# Shaping a nanobody against a leucine-rich repeat protein

The starting design is a 116-residue nanobody (VHH) that meets its target, a leucine-rich repeat domain-containing protein from Collinsella sp. An271, with both its CDR loops and its framework. All structures and binding effects here are computed, and nothing has been measured.

Target sequence: MHPASSITSLDLSGCPALVSLDCSGNLIESLDLSGLPALERLDCWDNLIESLDVSACPSLWQLYCQGNRIADLTALREWLAQDGRLGAVEPQLAGEGEIEI

Starting nanobody: QVQLQESGGGLVQAGGSLRLSCVASGRTDGINKIVWFRQAPGKERKFVAAIRGDVTLYAESVKGRFTISRDNAKNTVHLQMNSLKPEDTAVYYCHSFDRFTYEGYWGKGTQVTVSS

Co-folded model of the target and the binder:
């Protein structure tokens, strides 16, 4: 189970040419996207991420980050609302008030 | 479709213990991660603990007191809660995504009340 012990974090510092990352369905608590200028597609849904900053990824056009614990979605909603952007930022698994059934 | 059902909640005095269960039923072959959350009245739902395969993760507030484990024979995940505090009072929910359909599922919750 070697990959399972590293699933809580990813070190992306050596990957500036990375175009696509799918790390969905793991136990990741944070994801550092600095230094990924070529990243176009990020699927990080179904993790335990508390904040996600995509501002370092000017080539990003696809983002699936639903099913995390991101409390402040303001910047991500604004990002998703721009033309040519695809993805989902909701729902998040932490928040006030309600459980949908 | 998948159904998740929590059980094991109840009323316990501070310092006591409870063991919660989350049973998955239906087409469960895509369920490989279970996450426990809790929500106190008027508060945000908060992460408690997670298990994926043999890897576990805990919120800082419960480390050393709570243990998450899996019984594969029964499609059941357990949350052993020791040294309970009034601050642990909440409805506890389990959640999972199905890796084949990409759908998320919540249980209906089980109430834990810790009296001082």
């Amino acid at each position: 189970m070697h990959p399972a012990s590293s699933i809580t974090s990813l070190d992306l510092s050596g990957c500036p040419a990375l175009v696509s990352l799918d790390c969905s369905g793991n136990l990741i608590e944070s994801l550092d996207l600095s230094g990924l200028p070529a990243l176009e597609r990020l699927d990080c849904w179904d993790n335990l991420i508390e904040s996600l900053d995509v501002s370092a990824c000017p080539s990003l056009w696809q983002l699936y980050c639903q099913g995390n614990r991101i409390a402040d979605l303001t910047a991500l909603r604004e990002w998703l609302a721009q033309d040519g952007r695809l993805g989902a930022v909701e729902p998040q698994l932490a928040g006030e008030g309600e459980i949908e059934i | 479709q998948v159904q998740l059902q929590e059980s094991g909640g109840g009323l316990v005095q501070a310092g006591g213990s409870l063991r919660l269960s989350c049973v998955a039923s239906g087409r469960t072959d895509g369920i490989n991660k279970i996450v426990w959350f809790r929500q106190a009245p008027g508060k945000e739902r908060k992460f408690v603990a997670a298990i994926r395969g043999d890897v576990t993760l805990y919120a800082e507030s419960v480390k050393g007191r709570f243990t998450i484990s899996r019984d594969n024979a029964k499609n059941t995940v357990h949350l052993q809660m020791n040294s309970l505090k009034p601050e642990d009072t909440a409805v506890y929910y389990c959640h999972s995504f199905d890796r084949f359909t990409y759908e998320g599922y919540w249980g209906k919750g089980t109430q834990v009340t810790v009296s001082s």

Numbering runs sequentially along each chain, not by an antibody scheme. The binder lies mostly against target loops. In CDR1, K33 forms a salt bridge with target D46. CDR2 covers target L27, while F97 and Y102 of CDR3 rest against target W45. Framework residues, including F37, R45 and W106, gather around the target's tail, from L93 to I99.

Each mutant is built on the current lead, the best design so far, and compared with it.

## 1. N32Y

Q: What does N32Y, in the binder's CDR1, do?

A: The mutant is expected to be a stronger binder and becomes the current lead. Asparagine makes no steady contact, whereas tyrosine lies against target G25 and hydrogen-bonds to D46, probably thanks to its longer reach. Binder R52 also gains hydrogen bonds to target S6, and binder R45 to the backbone of target G97.

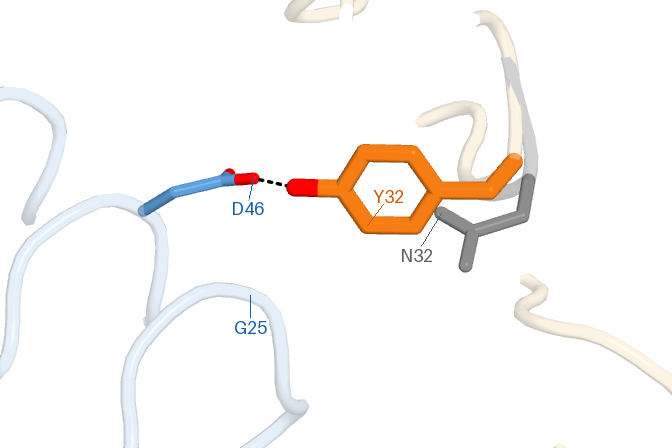
N32Y near target G25 and D46, with the old side chain gray, the new one orange and target residues blue. Only one of the repeated predictions is pictured each time, with dashes for its possible hydrogen bonds; the text goes by what most predictions agree on, which may be fewer bonds.

## 2. L57K and H95W

Q: How does L57K in CDR2 fare together with H95W in CDR3?

A: The pair brings a large predicted loss. In the lead, L57 touches target L27 and E29, and H95 touches target L93. The mutant cannot be placed reliably, and either substitution could be responsible.

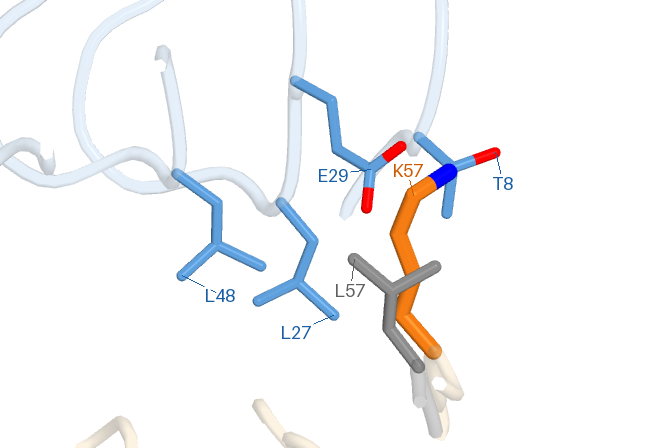
L57K with target T8, L27, E29 and L48.

## 3. F97Y

Q: What if F97Y adds a hydroxyl to this CDR3 ring?

A: Predicted binding is about the same, so the lead keeps F97. Both rings sit against target W45, D46 and G67, which suggests that the ring does the work and the hydroxyl is merely tolerated.

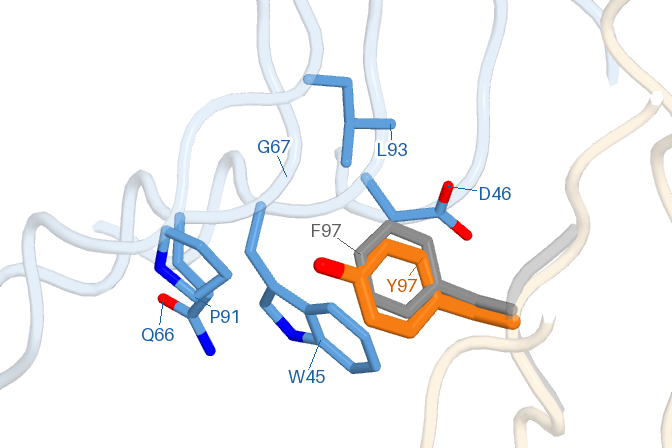
F97Y with target W45, D46, G67 and L93.

## 4. H95I and F97Q

Q: What follows when H95I and F97Q replace two CDR3 rings at once?

A: A much weaker binder is expected. The rings that met target L93 and the W45 patch are gone, and no dependable binding arrangement emerges. Losing flat packing surfaces is a plausible cause, though the blame cannot be divided.

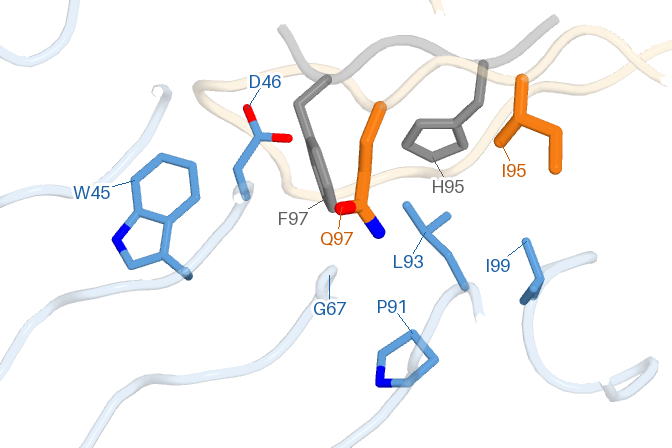
H95I and F97Q with target W45, D46, G67 and L93.

## 5. F97R

Q: How does a positive charge in CDR3, through F97R, work out?

A: The predicted loss is large. Arginine might seem a good partner for target D46, but the model finds no convincing fit. The patch around target W45 and G67 appears to prefer an aromatic ring to a flexible, charged chain.

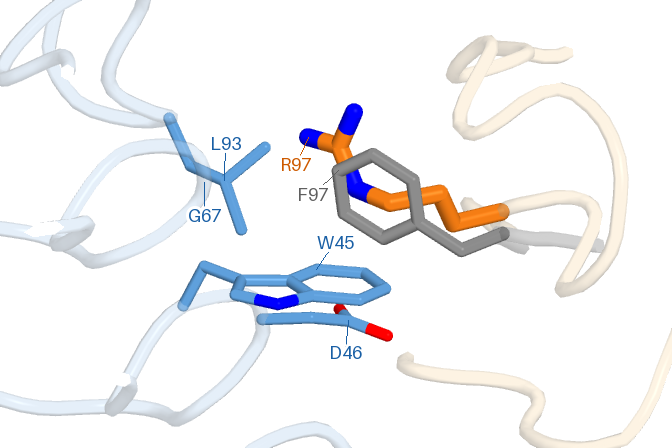
F97R with target W45, D46, G67 and L93.

## 6. A50I

Q: What comes of enlarging a small CDR2 residue with A50I?

A: This mutant is expected to bind far more weakly. Alanine only grazes target L27 and L48. Isoleucine meets target L93 instead, with the binder in a different orientation, so the original arrangement may have no room for it.

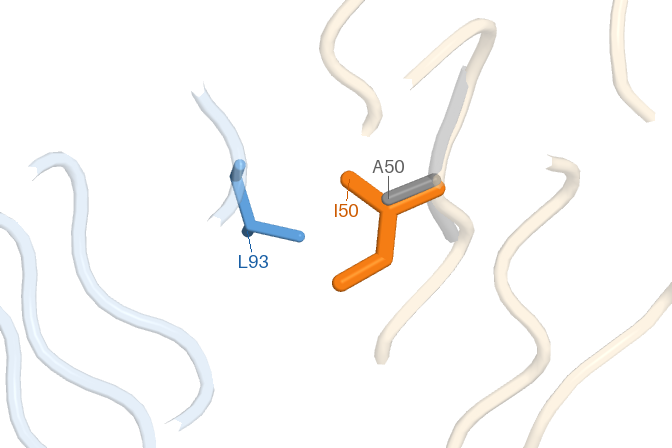
A50I with target L93, the old binder overlaid on the new pose.

## 7. L57V

Q: And shortening a CDR2 side chain with L57V?

A: There is a predicted gain, and this mutant takes over as the current lead. Valine keeps leucine's contacts with target L27 and E29 and adds L48. A compact hydrophobic group may let this surface settle closer to the target.

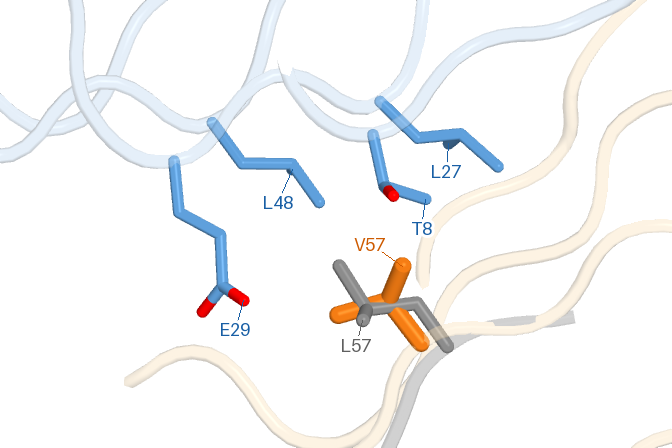
L57V with target T8, L27, E29 and L48.

## 8. F97M

Q: Can methionine stand in for the CDR3 phenylalanine, as F97M?

A: The result is a predicted loss. Methionine still touches target W45 and D46 but misses G67, and binder Y32 loses its hold on target G25 and D46. Hydrophobicity alone seems not to replace the ring's broad, rigid face.

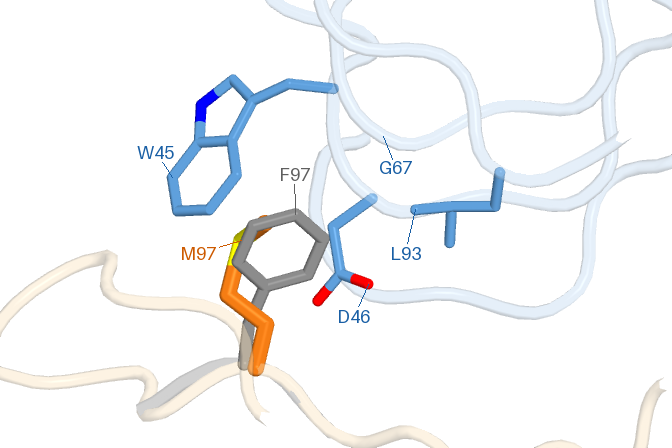
F97M with target W45, D46, G67 and L93.

## 9. K33I

Q: What happens when K33I makes a charged CDR1 residue hydrophobic?

A: Predicted binding falls sharply. Lysine forms the salt bridge with target D46, hydrogen-bonds to the backbones of N26 and D46, and leans on L27. Isoleucine can make none of those polar bonds, which likely explains why the mutant has no clear docking position.

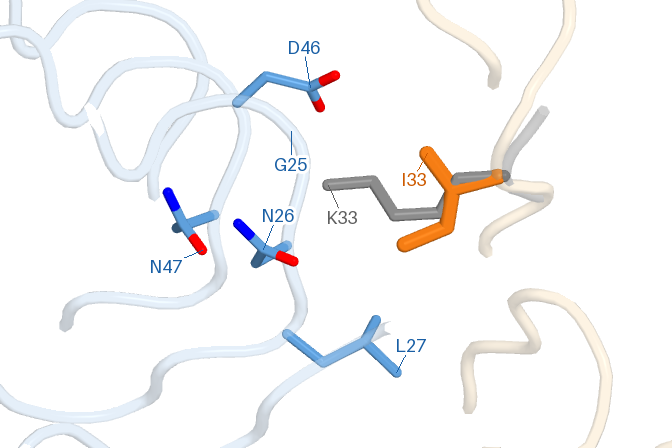
K33I, overlaid on the earlier design's pose, with target N26, L27 and D46.

## 10. H95Y

Q: How does trading one CDR3 ring for another, H95Y, turn out?

A: It gives a large predicted loss. Histidine rests against target L93, but with tyrosine the complex becomes uncertain. Tryptophan and isoleucine also fare poorly here, though in double mutants, so histidine's particular size and polarity may matter.

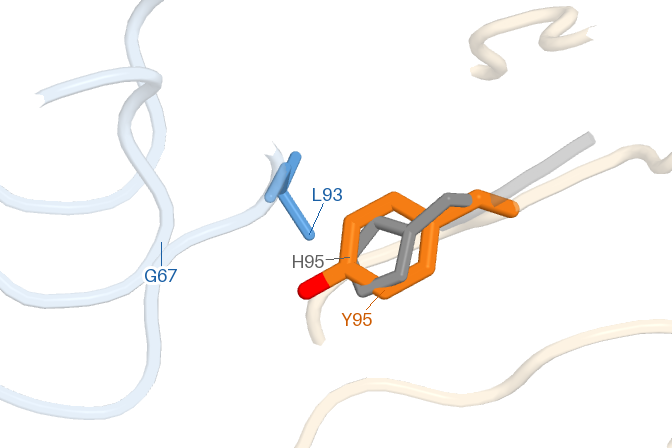
H95Y with target G67 and L93.

## 11. K33R and R52V

Q: What is the effect of K33R in CDR1 plus R52V in CDR2?

A: The mutant is expected to be a weaker binder. R33 retains the salt bridge to target D46, but its backbone partners shift from target N26 and D46 to D46 and N47. V52 touches target L27 and L48, without arginine's hydrogen bonds to S6 and G25. The binder also sits differently, and neither substitution can be singled out.

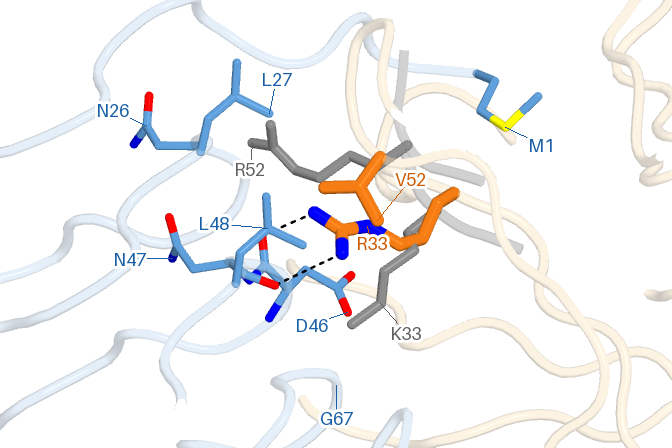
K33R and R52V with target N26, L27, D46, N47 and L48, the old binder overlaid on the new pose.

## 12. R52G and Y102R

Q: What about R52G in CDR2 with Y102R in CDR3?

A: A stronger binder is expected, and both substitutions enter the current lead. G52 gives up arginine's side-chain contacts but keeps a backbone hydrogen bond with target S6. R102 lies against target W45 as tyrosine did, a setting that can suit a cation.

CDR1 also changes partners. Binder Y32 leaves target G25 and D46 to hydrogen-bond with H2, while binder I31 touches target M1 and pairs with the H2 backbone. This grip on the target's N-terminus may underlie the gain, but the credit belongs to the pair.

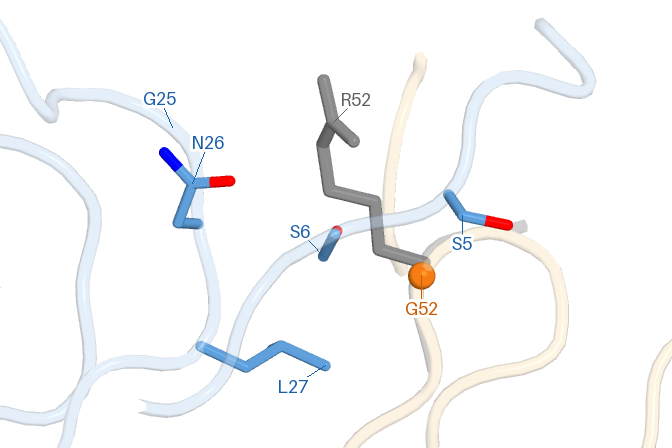
R52G with target S5, S6, G25, N26 and L27.

## 13. A50S

Q: What does a hydroxyl do in CDR2, introduced by A50S?

A: A large loss is predicted. Alanine only brushes target L27 and L48, yet the serine mutant has no trustworthy placement. The contacts do not explain this, though a polar group may be unwelcome beside the leucines.

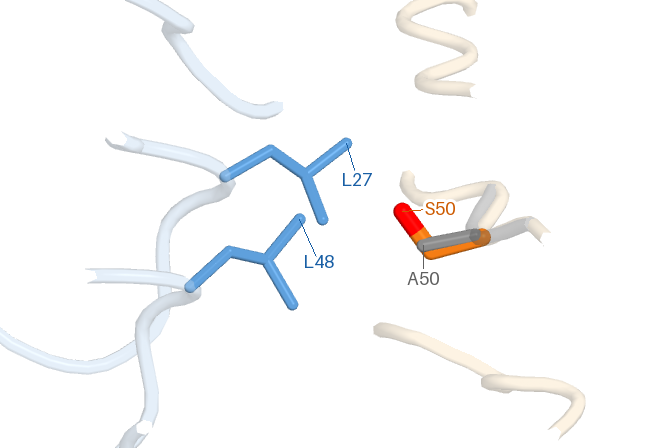
A50S, overlaid on the earlier design's pose, with target L27 and L48.

## 14. G52I

Q: How does the binder respond to G52I, a branched side chain in CDR2?

A: It is expected to be far weaker. Glycine's backbone bonds to target S6, whereas the isoleucine mutant finds no settled position. Branching close to the backbone may obstruct that approach, which the longer but unbranched arginine allows.

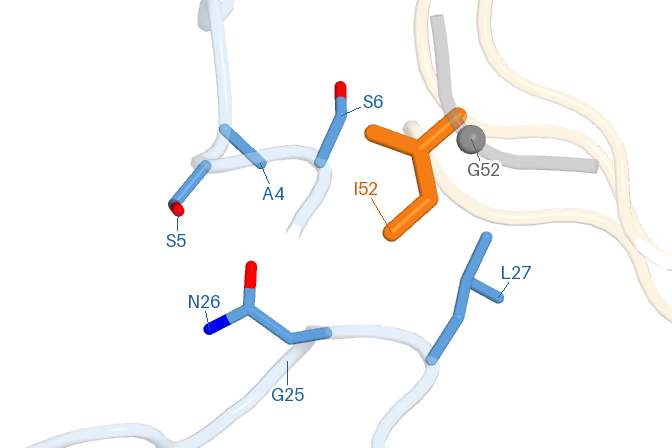
G52I with target S5, S6, G25, N26 and L27.

## 15. V57F

Q: Where does an aromatic ring in CDR2, V57F, lead?

A: It leads to a large predicted loss. Phenylalanine keeps valine's contacts with target E29 and L48 but loses L27, and binder V35 parts from target L48. With valine ahead of both leucine and phenylalanine, this site seems to reward compactness.

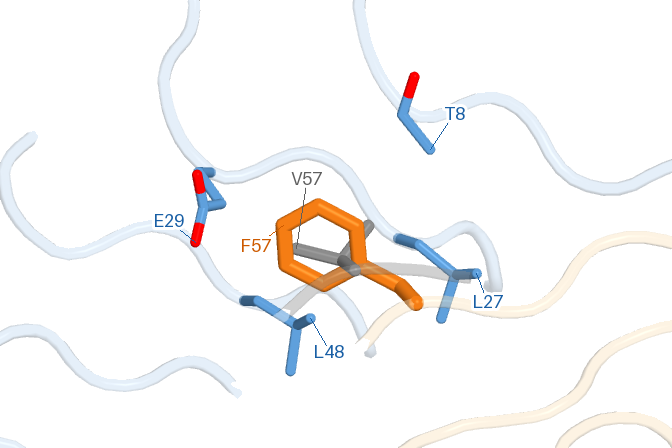
V57F with target T8, L27, E29 and L48.

## 16. A50P

Q: What if proline enters CDR2 through A50P?

A: Again the predicted loss is large. Alanine's light touch on target L27 and L48 gives way to a complex that cannot be modelled with confidence. Proline may distort the backbone, and the results for isoleucine and serine also suggest a site closely fitted to alanine.

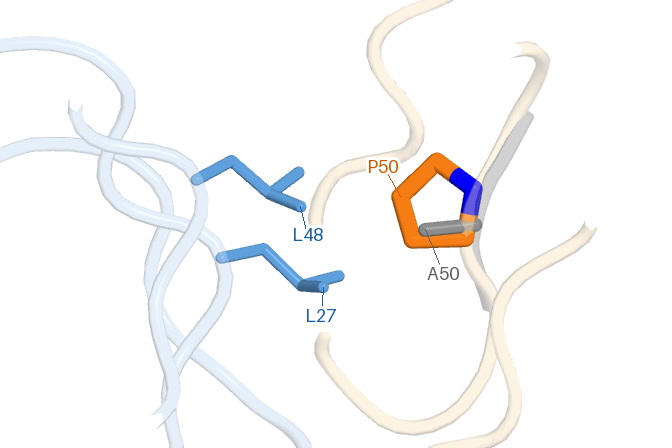
A50P, overlaid on the earlier design's pose, with target L27 and L48.

## 17. G52L

Q: How does leucine fare in CDR2, as G52L?

A: Much weaker binding is expected. Leucine contacts target N26 and L27, but the backbone bond to S6 disappears. Binder I31 and Y32 release the target's N-terminus, and Y32 returns to target G25 and D46. The new hydrophobic contacts apparently cannot repay those losses.

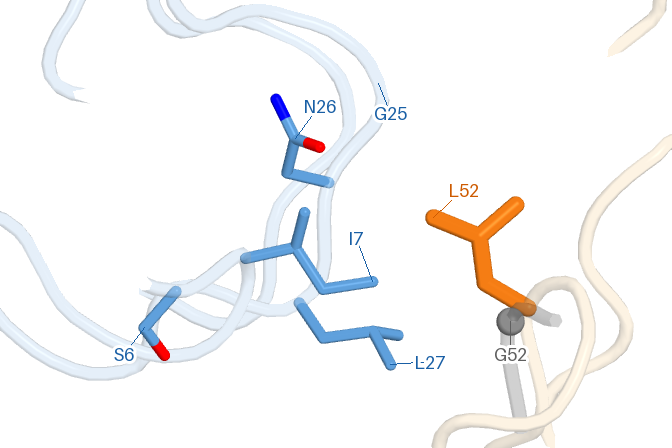
G52L with target S6, G25, N26 and L27.

## 18. R102W

Q: What does R102W, a large ring in CDR3, bring?

A: It brings a predicted loss. Tryptophan meets target W45 just as arginine does, so the local contacts leave the difference unexplained. Farther away, binder I31 loses target M1, and binder Y32 moves from target H2 back to G25 and D46, hinting that position 102 influences how CDR1 sits.

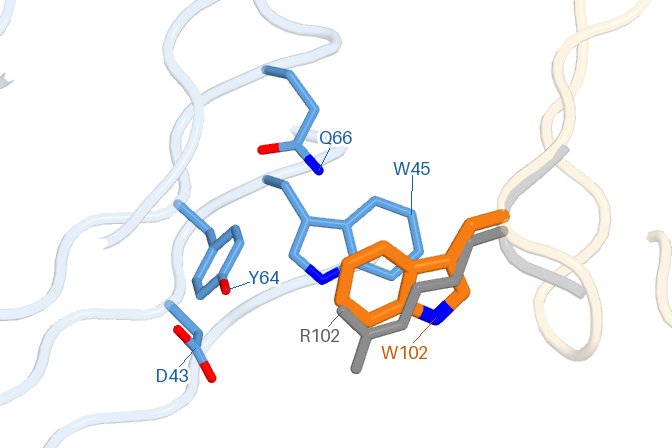
R102W with target D43, W45, Y64 and Q66.

## 19. Y32K and V35L

Q: How do Y32K and V35L, both in CDR1, act together?

A: The mutant is expected to be a much weaker binder. Tyrosine's contacts with target H2 and A4 are replaced by lysine touching and hydrogen-bonding to G25. L35 meets target L48 as valine did. Binder K33 gains contact with target G25 and N26, but the backbone bonds from binder R45 to target G95 and from binder G52 to target S6 vanish, as does binder V57's contact with target E29. The two substitutions' shares are unknown.

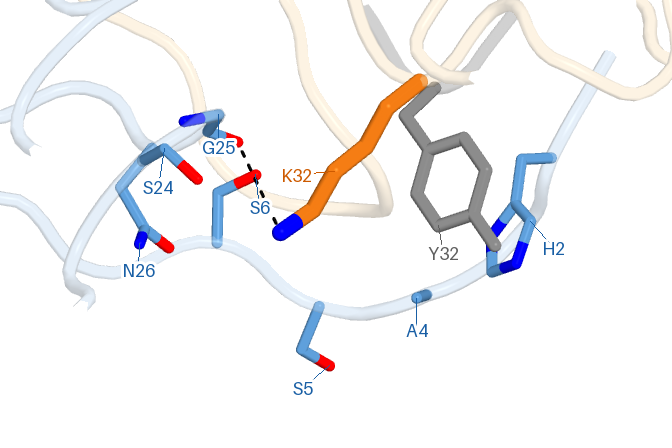
Y32K with target H2, A4, S6 and G25.

## The final design

The best design overall is mutant 12, carrying N32Y, R52G, L57V and Y102R. It is expected to be a far stronger binder than the start, and its interface is modelled with confidence.

Final nanobody: QVQLQESGGGLVQAGGSLRLSCVASGRTDGIYKIVWFRQAPGKERKFVAAIGGDVTVYAESVKGRFTISRDNAKNTVHLQMNSLKPEDTAVYYCHSFDRFTREGYWGKGTQVTVSS

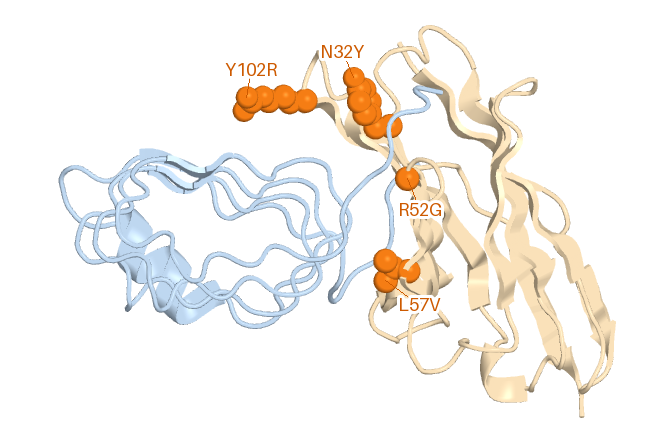
The whole final complex, with the target pale blue, the binder pale orange and side chains that differ from the start as orange spheres.

## What this target wants

Around target D46 and W45, the predictions favor lysine at binder position 33 for its salt bridge and backbone hydrogen bonds, phenylalanine or tyrosine at 97, and arginine over tryptophan at 102. Binder R99 also forms a salt bridge with target D46 in the final model, though it is never varied.

Beside target L27 and L48, they favor small nonpolar side chains: alanine at binder position 50 and valine at 57. Toward the target's N-terminus, they favor tyrosine at binder position 32 and, in company with R102, glycine at 52, its backbone bonded to target S6. At the target's tail, binder H95 is worth keeping against L93, while framework residues F37, R45, Y93 and W106 supply contacts that go untested.

The changes predicted to cost binding are removing the charge at binder position 33, losing the ring at 97, putting tyrosine at 95, placing branched hydrophobic groups at 52, adding bulk at 57, and replacing alanine 50 with something larger, more polar or more rigid.